# Designing a nanobody against a UPF0033 domain-containing protein

An arginine projects from a helix of the target, a UPF0033 domain-containing protein from Pseudomonadota, and hydrogen bonds to the backbone of the starting nanobody's CDR3 loop. Around it lies a mostly helical site that mixes hydrophobic and charged side chains.

Target sequence: MAEHQLDLRGLKCPLPALRTRRALSSLAAGEVIVVDCTDPMAAIDIPHLIRETGDILAATARDGEVTRFRIRKA

Starting nanobody: EVQLVESGGGVVQPGGSLRLSCAASGFTSSSYTMYWYRQAAGIERELIATIYSSGSKFYVDSVKGRFTISRDNSENTMYLQMNSLRAEDTGLYYCARIPPTSEDGLYWGQGTLVTVSS

Predicted complex (target, then binder):
């Protein structure tokens, strides 16, 4: 099962969520992408946009200013 | 063709209220995540409110409790009710729609000017 990494640190809303949505659109079902963001708005946008795509937000973690999302393509 | 047309901007005194409208054409407003942004002179556009296709809403801290985003599906129009306006709310207000998955740029309206001054 492939895991992908998407580094979106430094990007501001709406780019982190838009880039995440695009990356998910190219994944096969069951594939995982791990997304790193620093914009506080990403913690709001990404969960909402993932819900709209129907994919699965498997985990959210925070390390300092970085928020890391683990998302599984449904 | 996707079009967004803002209206309702104007001059208002501090503490006043204003309701902005974003008329949508070429798509069904309630089916898409939509945003309000504002831009003060010399500053990048800043997100102030989001309404998701689910109906969930988000506000940045500087407007929370004062601004309300909403939609009227029968009019295919999104609104921003702005209460307790302050001088720092002065700026050009844009509505925007989430782009198709293949694109990065939001679809923008032309903007409507809000001036809060005595």
């Amino acid at each position: 099962m492939a895991e992908h990494q998407l580094d979106l640190r430094g990007l501001k809303c709406p780019l982190p969520a838009l880039r995440t949505r695009r990356a998910l659109s190219s994944l096969a079902a069951g594939e995982v992408i791990v997304v790193d963001c620093t914009d506080p708005m990403a913690a709001i946008d990404i969960p909402h946009l993932i819900r709209e795509t129907g994919d699965i937000l498997a985990a959210t973690a925070r390390d300092g200013e970085v928020t890391r999302f683990r998302i599984r393509k449904a | 063709e996707v079009q967004l047309v803002e209206s309702g901007g104007g001059v208002v005194q501090p503490g006043g209220s204003l309701r902005l409208s974003c008329a949508a054409s070429g798509f069904t407003s309630s089916s898409y995540t939509m945003y309000w942004y504002r831009q003060a002179a010399g500053i990048e556009r800043e997100l102030i409110a989001t309404i998701y296709s689910s109906g969930s809403k988000f506000y940045v801290d500087s407007v929370k409790g004062r601004f309300t985003i909403s939609r009227d599906n029968s009019e295919n129009t999104m609104y921003l009710q702005m209460n307790s306006l302050r001088a720092e709310d002065t700026g050009l207000y844009y509505c925007a729609r989430i782009p198709p998955t293949s694109e990065d740029g939001l679809y923008w309206g032309q903007g409507t000017l809000v001036t809060v001054s005595s």

That arginine is Arg21. The binder's CDR3 also meets target Pro14, Leu18, Arg19, Arg22 and Leu49, while CDR2 lies along the target helix running from Met41 to Glu52. Residues are numbered sequentially along each chain, not by an antibody scheme.

All structures and binding outcomes here are computational estimates, and none has been measured. Every mutation is in the binder, and each variant is built from and compared with the current lead, the best design so far.

## Variant 1: Asp104Thr

Binder Asp104, in CDR3, forms salt bridges with target Arg19 and Arg22. What happens when a neutral threonine takes its place?

Result: Predicted binding is stronger, and Asp104Thr is carried forward. Thr104 packs against both arginines and also target Leu18. Its methyl group probably suits the leucine and the arginines' hydrocarbon stems, while exposed salt bridges may be worth little in competition with water.

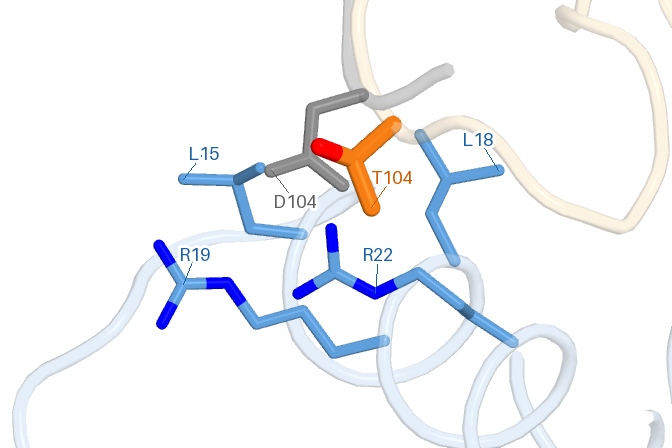
Asp104Thr, with the old side chain in gray, the new one in orange, and target Leu15, Leu18, Arg19 and Arg22 in blue. Throughout, dashed lines are the polar contacts of just the one model drawn; the text goes by what most predictions agree on, which may be fewer bonds.

## Variant 2: Thr101Tyr and Glu103Ser

In CDR3, Thr101 rests against target Arg21, which binder Glu103 only grazes. How does the design fare with tyrosine at 101 and serine at 103?

Result: The pair is predicted to diminish binding greatly, and the current lead stays. The nanobody cannot be placed reliably on the target. Added bulk or lost charge might unsettle the loop, but this variant cannot separate the two.

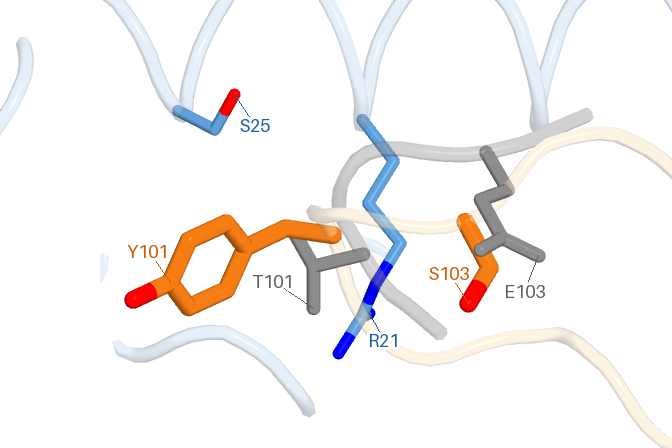
Thr101Tyr and Glu103Ser, shown with target Arg21 and Ser25.

## Variant 3: Ser53Arg and Lys57Ser

In CDR2, Ser53 makes backbone and side-chain hydrogen bonds with target Glu52, whereas Lys57 has no lasting contact. What comes of arginine at 53 and serine at 57?

Result: The modelled interface improves, and both mutations join the current lead. Arg53 keeps the backbone hydrogen bond and packs against target Glu52. A positive charge near that acid plausibly helps, although no salt bridge appears and neither mutation is tested alone.

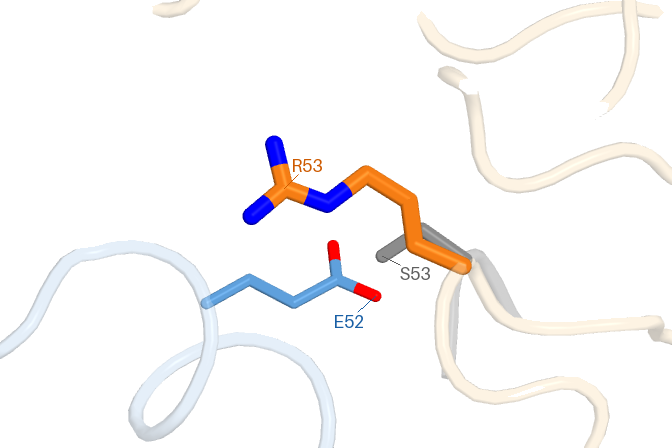
Ser53Arg beside target Glu52.

## Variant 4: Phe58Lys

The ring of Phe58, in CDR2, lies against target Met41 and Ile44. What does a flexible, positively charged lysine do here?

Result: This variant is predicted to bind worse and is set aside. Lys58 touches the same residues and adds a salt bridge to target Asp45. The ion pair apparently fails to make up for losing a broad aromatic face on this hydrophobic patch.

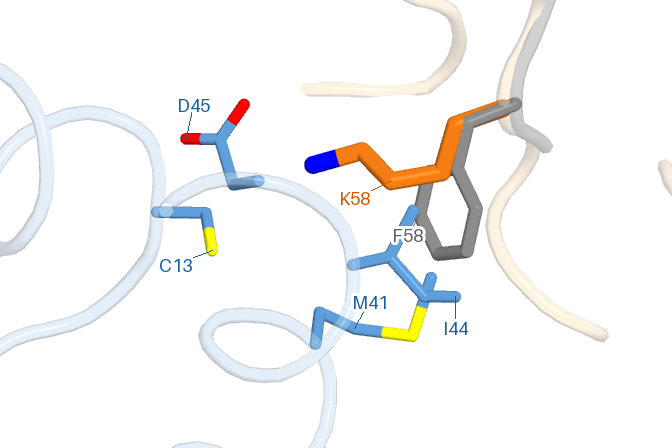
Phe58Lys with target Cys13, Met41, Ile44 and Asp45.

## Variant 5: Tyr35Glu and Ile98Arg

Tyr35 in CDR1 sits against target Pro14, and Ile98 in CDR3 nestles among target Leu18, Arg21 and Leu49. What if they become glutamate and arginine, respectively?

Result: Predicted binding is much weaker, so neither mutation is kept. The nanobody adopts a different pose, in which Glu35 merely brushes target Gln5 and Arg68. Binder Arg98 packs and hydrogen bonds with target Gln5 and forms a salt bridge with Asp36, but sits near the like charge of Arg68. The original, largely hydrophobic surface probably accommodates the new charges poorly.

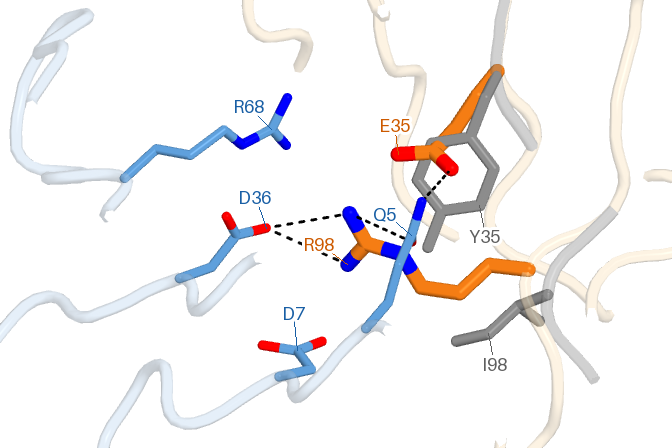
Ile98Arg and Tyr35Glu with target Gln5, Asp7, Asp36 and Arg68, the old binder superimposed on the new pose.

## Variant 6: Ile98Val and Ser102Ala

Binder Ile98 spans target Leu18, Arg21 and Leu49, while Ser102, also in CDR3, skims target Arg22. What is the effect of trimming them to valine and alanine?

Result: The change is computed to be unfavorable and is dropped. Val98 retains target Leu18 but loses Arg21 and Leu49, and binder Ala102 still only skims target Arg22. The shorter reach at 98 is the likelier cause, though it is not isolated.

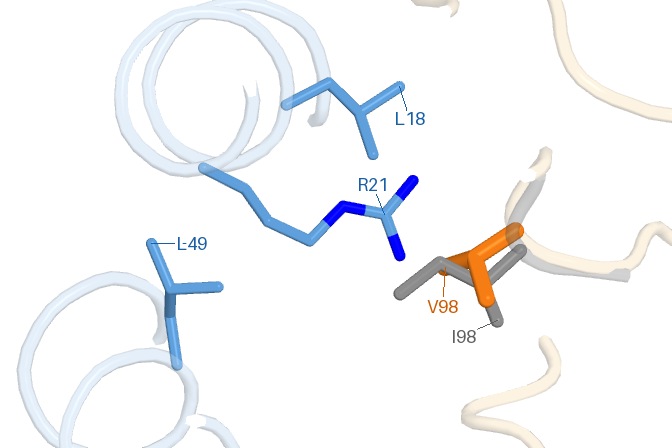
Ile98Val among target Leu18, Arg21 and Leu49.

## Variant 7: Tyr52Thr and Ile98Gln

Tyr52, in CDR2, hydrogen bonds to target Asp45 and leans on His48. How does the interface respond to threonine here, together with glutamine in place of binder Ile98, which contacts target Leu18, Arg21 and Leu49?

Result: The modelled interface deteriorates sharply, leaving the current lead in place. No dependable pose emerges. Threonine probably lacks the tyrosine's reach, and glutamine brings a polar amide toward leucines, so either could be responsible.

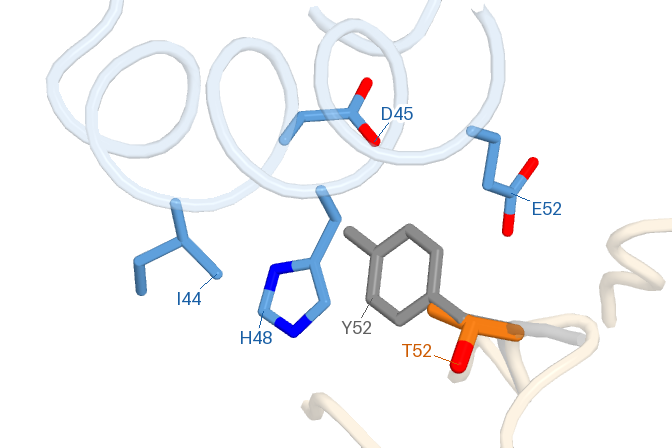
Tyr52Thr with target Ile44, Asp45, His48 and Glu52, the variant superimposed on the earlier design's pose.

## Variant 8: Pro99Ile

Pro99, in CDR3, touches target Leu18, and its backbone hydrogen bonds to target Arg21. How does isoleucine, another hydrophobic residue, compare?

Result: The variant is predicted to bind far worse and is discarded. Its position on the target is uncertain, so no new contacts can be read. Proline's ring restricts the backbone and may hold the loop in the shape that meets target Arg21.

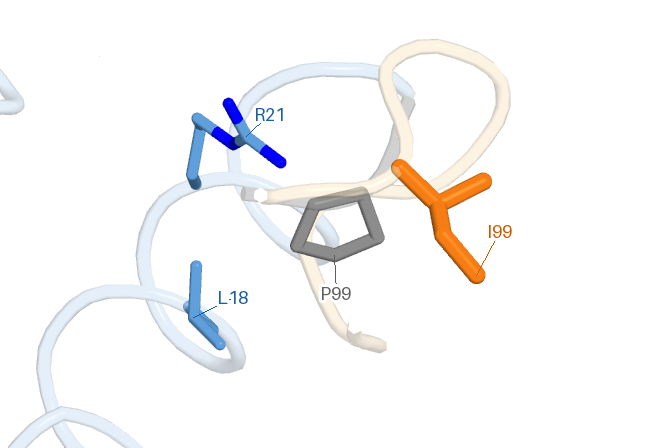
Pro99Ile with target Leu18 and Arg21, the variant overlaid on the earlier design's pose.

## Variant 9: Tyr52Leu

Binder Tyr52 engages target Asp45 and His48. What follows when leucine replaces it as the only mutation?

Result: Predicted binding is far weaker, and Tyr52 stays. The complex has no well-defined arrangement. Leucine offers neither a hydroxyl for the aspartate nor a flat ring for the histidine, which suggests that hydrophobicity alone is insufficient here.

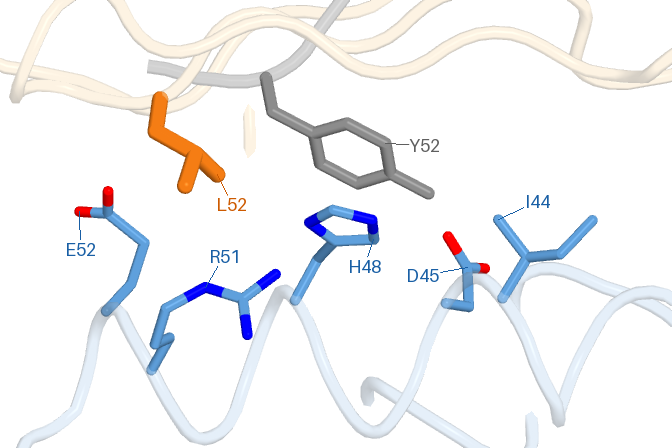
Tyr52Leu with target Ile44, Asp45, His48, Arg51 and Glu52.

## Variant 10: Leu106Trp

Near the end of CDR3, Leu106 rests on target Pro14. What does the much larger tryptophan do in this spot?

Result: Leu106Trp is computed to be strongly unfavorable and is not kept. No reliable binding mode is found. Aromatic rings often stack well on proline, but here the indole may lack room or displace the loop.

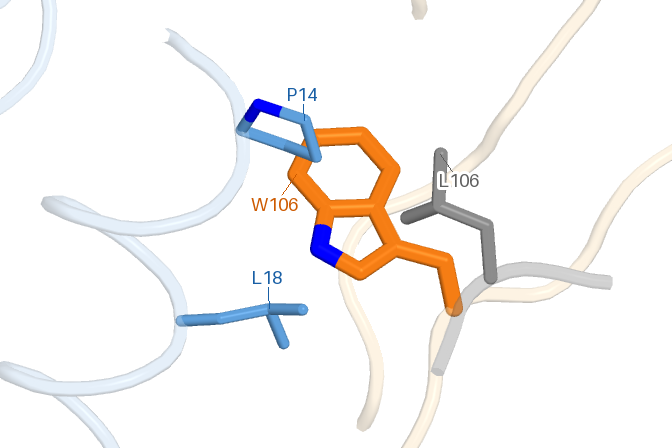
Leu106Trp near target Pro14 and Leu18.

## Variant 11: Ser102Gln

Ser102, in CDR3, makes only glancing contact with target Arg22. What changes with glutamine, a longer polar residue?

Result: Predicted binding is essentially unchanged, and the current lead keeps its serine. Gln102 gains a hydrogen bond to target Ser25. That bond may simply replace one to water, for little net benefit.

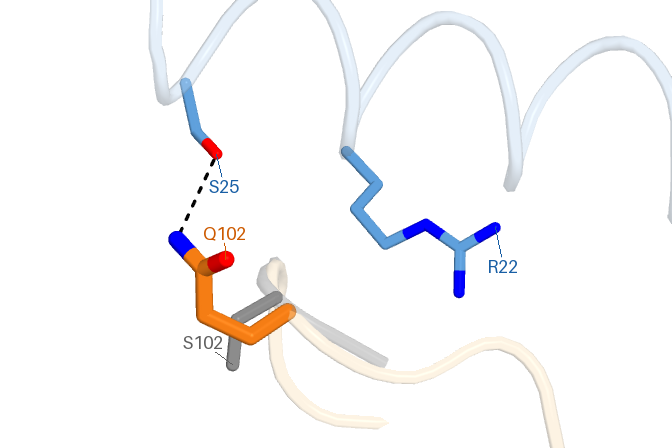
Ser102Gln with target Arg22 and Ser25.

## Variant 12: Pro100Gly

Pro100, in CDR3, meets target Arg21 through a backbone hydrogen bond. What happens with glycine, which has no side chain?

Result: The mutation is predicted to diminish binding severely, so Pro100 remains. The nanobody has no trustworthy placement. Glycine still has a backbone carbonyl, but its flexibility probably makes the loop costlier to order against the arginine.

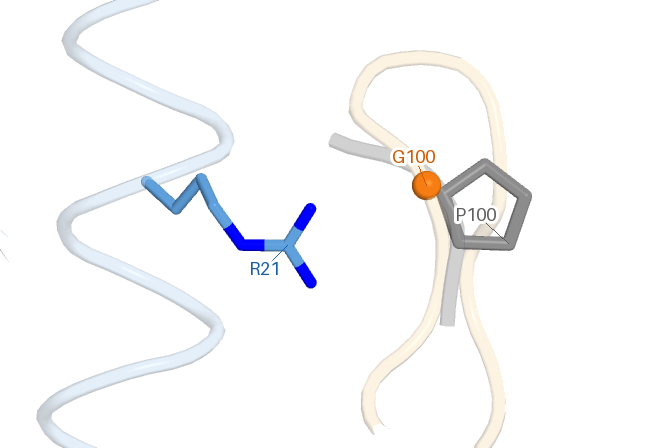
Pro100Gly beside target Arg21.

## Variant 13: Ser54Trp

Ser54, in CDR2, scarcely reaches target Arg51. How does the design respond to a tryptophan there?

Result: The modelled interface deteriorates, and the mutation is left behind. Trp54 packs against target His48, Arg51 and Glu52, and binder Ser56 gains a hydrogen bond to that histidine. However, binder Arg53 loses its backbone hydrogen bond to target Glu52. The large ring seems to win its contacts by shifting CDR2 from a better position.

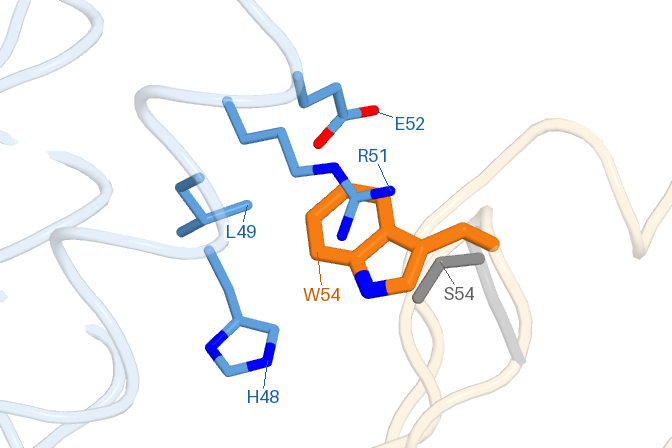
Ser54Trp with target His48, Leu49, Arg51 and Glu52.

## Variant 14: Leu106Met

Binder Leu106 contacts target Pro14. What is the effect of methionine, similar in size but unbranched?

Result: This variant is predicted to bind much worse, and leucine is retained. Met106 still touches target Pro14, but binder Thr104 loses its packing against target Leu18 and Arg19. Taken with the tryptophan variant, this suggests that leucine's particular shape helps position the neighboring part of CDR3.

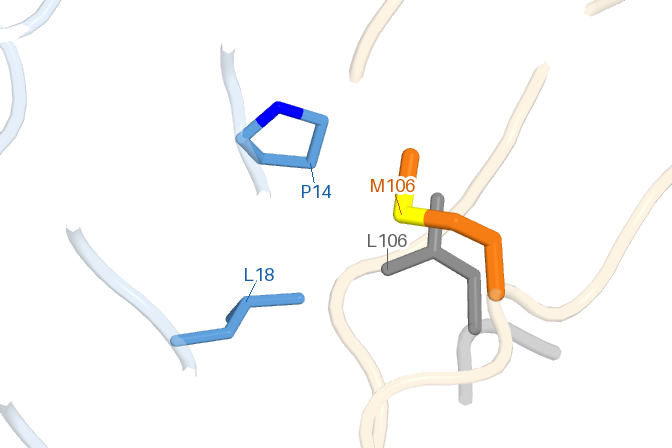
Leu106Met near target Pro14 and Leu18.

## Variant 15: Tyr52Leu and Phe58Leu

In CDR2, Tyr52 meets target Asp45 and His48, while binder Phe58 covers target Met41 and Ile44. What if both aromatics become leucine?

Result: The pair is computed to be highly unfavorable and is not adopted. The pose is unresolved. Tyr52Leu alone gives a similarly large predicted loss, so little can be learned about Phe58Leu.

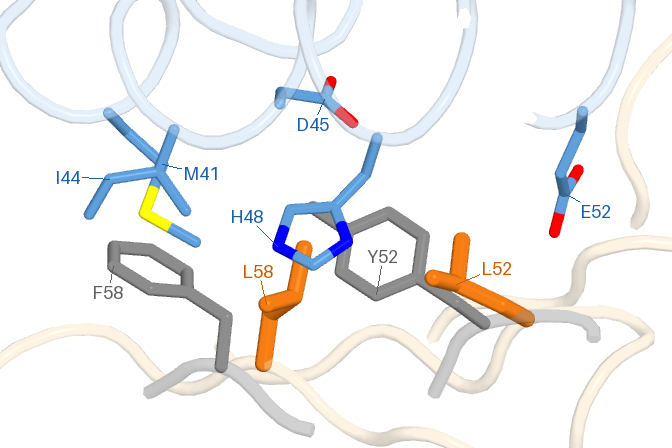
Tyr52Leu and Phe58Leu with target Met41, Ile44, Asp45, His48 and Glu52.

## Variant 16: Thr101Tyr

Thr101, in CDR3, lies against target Arg21. How does tyrosine fare here when binder Glu103 is left in place?

Result: Thr101Tyr is predicted to boost binding greatly and enters the current lead. Tyr101 keeps the contact with target Arg21, extends across Leu24, Ser25 and Thr53, and hydrogen bonds to Asp55. Its ring probably covers surface beyond threonine's reach while presenting a hydroxyl to the acid. The loss in variant 2 therefore points to Glu103Ser, alone or in combination, although the faint target contact of Glu103 does not explain why.

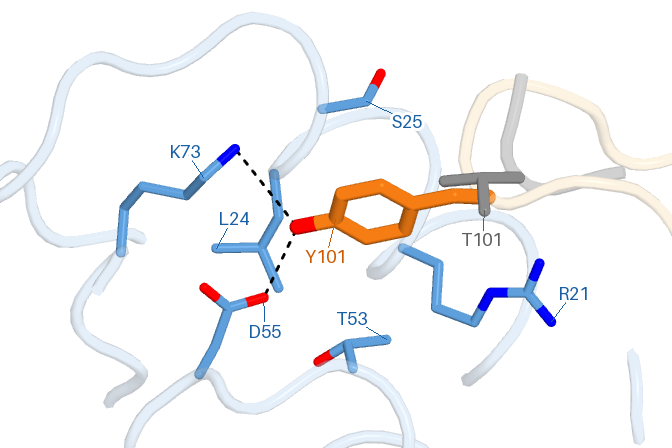
Thr101Tyr with target Arg21, Leu24, Ser25, Thr53, Asp55 and Lys73.

## Variant 17: Tyr59Met and Pro100Asp

Tyr59 in CDR2 just brushes target Met41, and the backbone of Pro100 in CDR3 hydrogen bonds to target Arg21. What do methionine at 59 and aspartate at 100 bring?

Result: Predicted binding is much weaker, and the current lead stands. Met59 has no consistent target contact. Asp100 preserves the backbone bond but forms no salt bridge. Binder Tyr101 loses target Leu24 and Asp55, and binder Thr104 loses target Leu18. Removing the proline may reshape CDR3, in line with the glycine variant, though Tyr59Met could contribute.

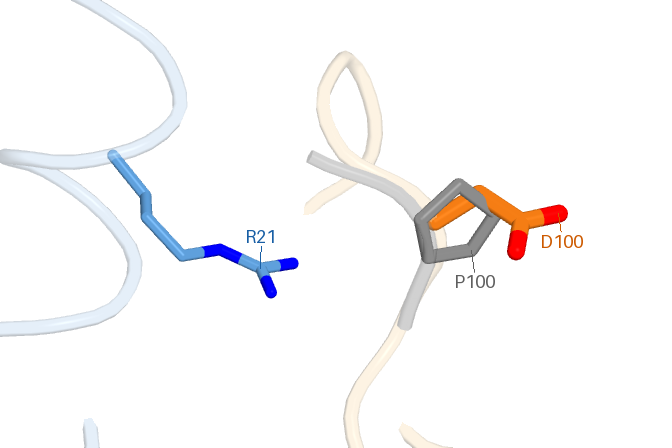
Pro100Asp beside target Arg21.

## Variant 18: Ser56Leu and Thr104Tyr

Ser56 in CDR2 lightly touches target His48, and Thr104 in CDR3 sits against target Leu18, Arg19 and Arg22. What comes of enlarging them to leucine and tyrosine?

Result: The modelled interface deteriorates greatly, and neither mutation is carried forward. Leu56 packs against target His48, while binder Tyr104 keeps both arginines but loses target Leu18. Tyrosine may be too large for the threonine's niche, but the two effects cannot be separated.

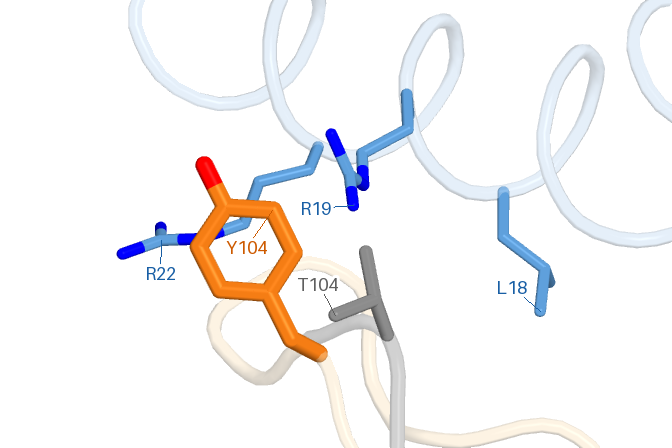
Thr104Tyr with target Leu18, Arg19 and Arg22.

## The design with Ser53Arg, Lys57Ser, Thr101Tyr and Asp104Thr

Variant 16 is the best design overall. It is predicted to bind far better than the starting nanobody, and its interface is modelled with confidence.

Final sequence: EVQLVESGGGVVQPGGSLRLSCAASGFTSSSYTMYWYRQAAGIERELIATIYRSGSSFYVDSVKGRFTISRDNSENTMYLQMNSLRAEDTGLYYCARIPPYSETGLYWGQGTLVTVSS

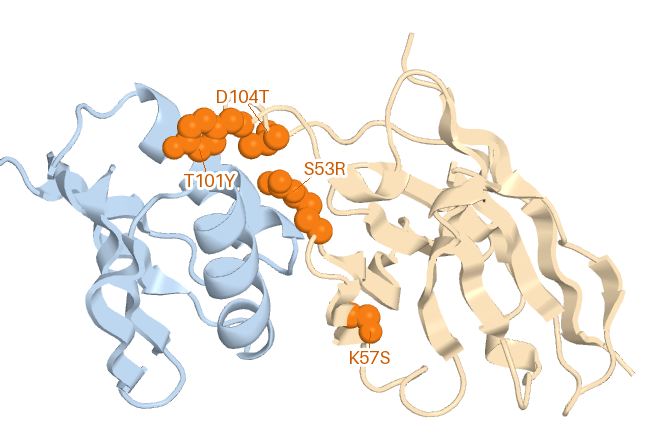
The whole final complex, with the target in pale blue, the binder in pale orange and the side chains that differ from the start as orange spheres.

## What this target wants from a binder

In CDR3, the predictions favor prolines at 99 and 100, whose backbone meets target Arg21, flanked by side chains that pack closely. Binder Ile98 spans target Leu18 and Leu49, and a compact threonine at 104 does better than a salt-bridging aspartate. Tyrosine at 101, reaching target Leu24 and Asp55, gives the largest predicted gain. Binder Glu103 and Leu106 are worth keeping, perhaps for loop shape, although neither is among the final design's main contacts.

In CDR2, the predictions favor tyrosine at 52 for target Asp45 and His48, and phenylalanine at 58 for target Met41. Arginine at 53, introduced along with serine at 57, holds the backbone bond to target Glu52. Around these, binder Thr33 hydrogen bonds to the same glutamate, while binder Tyr35, Leu47 and Val60 cover target Pro14, Cys13 and Met41, respectively.

The predictions argue against replacing the CDR3 prolines, putting charges on the hydrophobic patches, removing the aromatic ring at 52, or placing tryptophan at 54 or 106. They favor added contacts that leave the existing packing and backbone hydrogen bonds intact.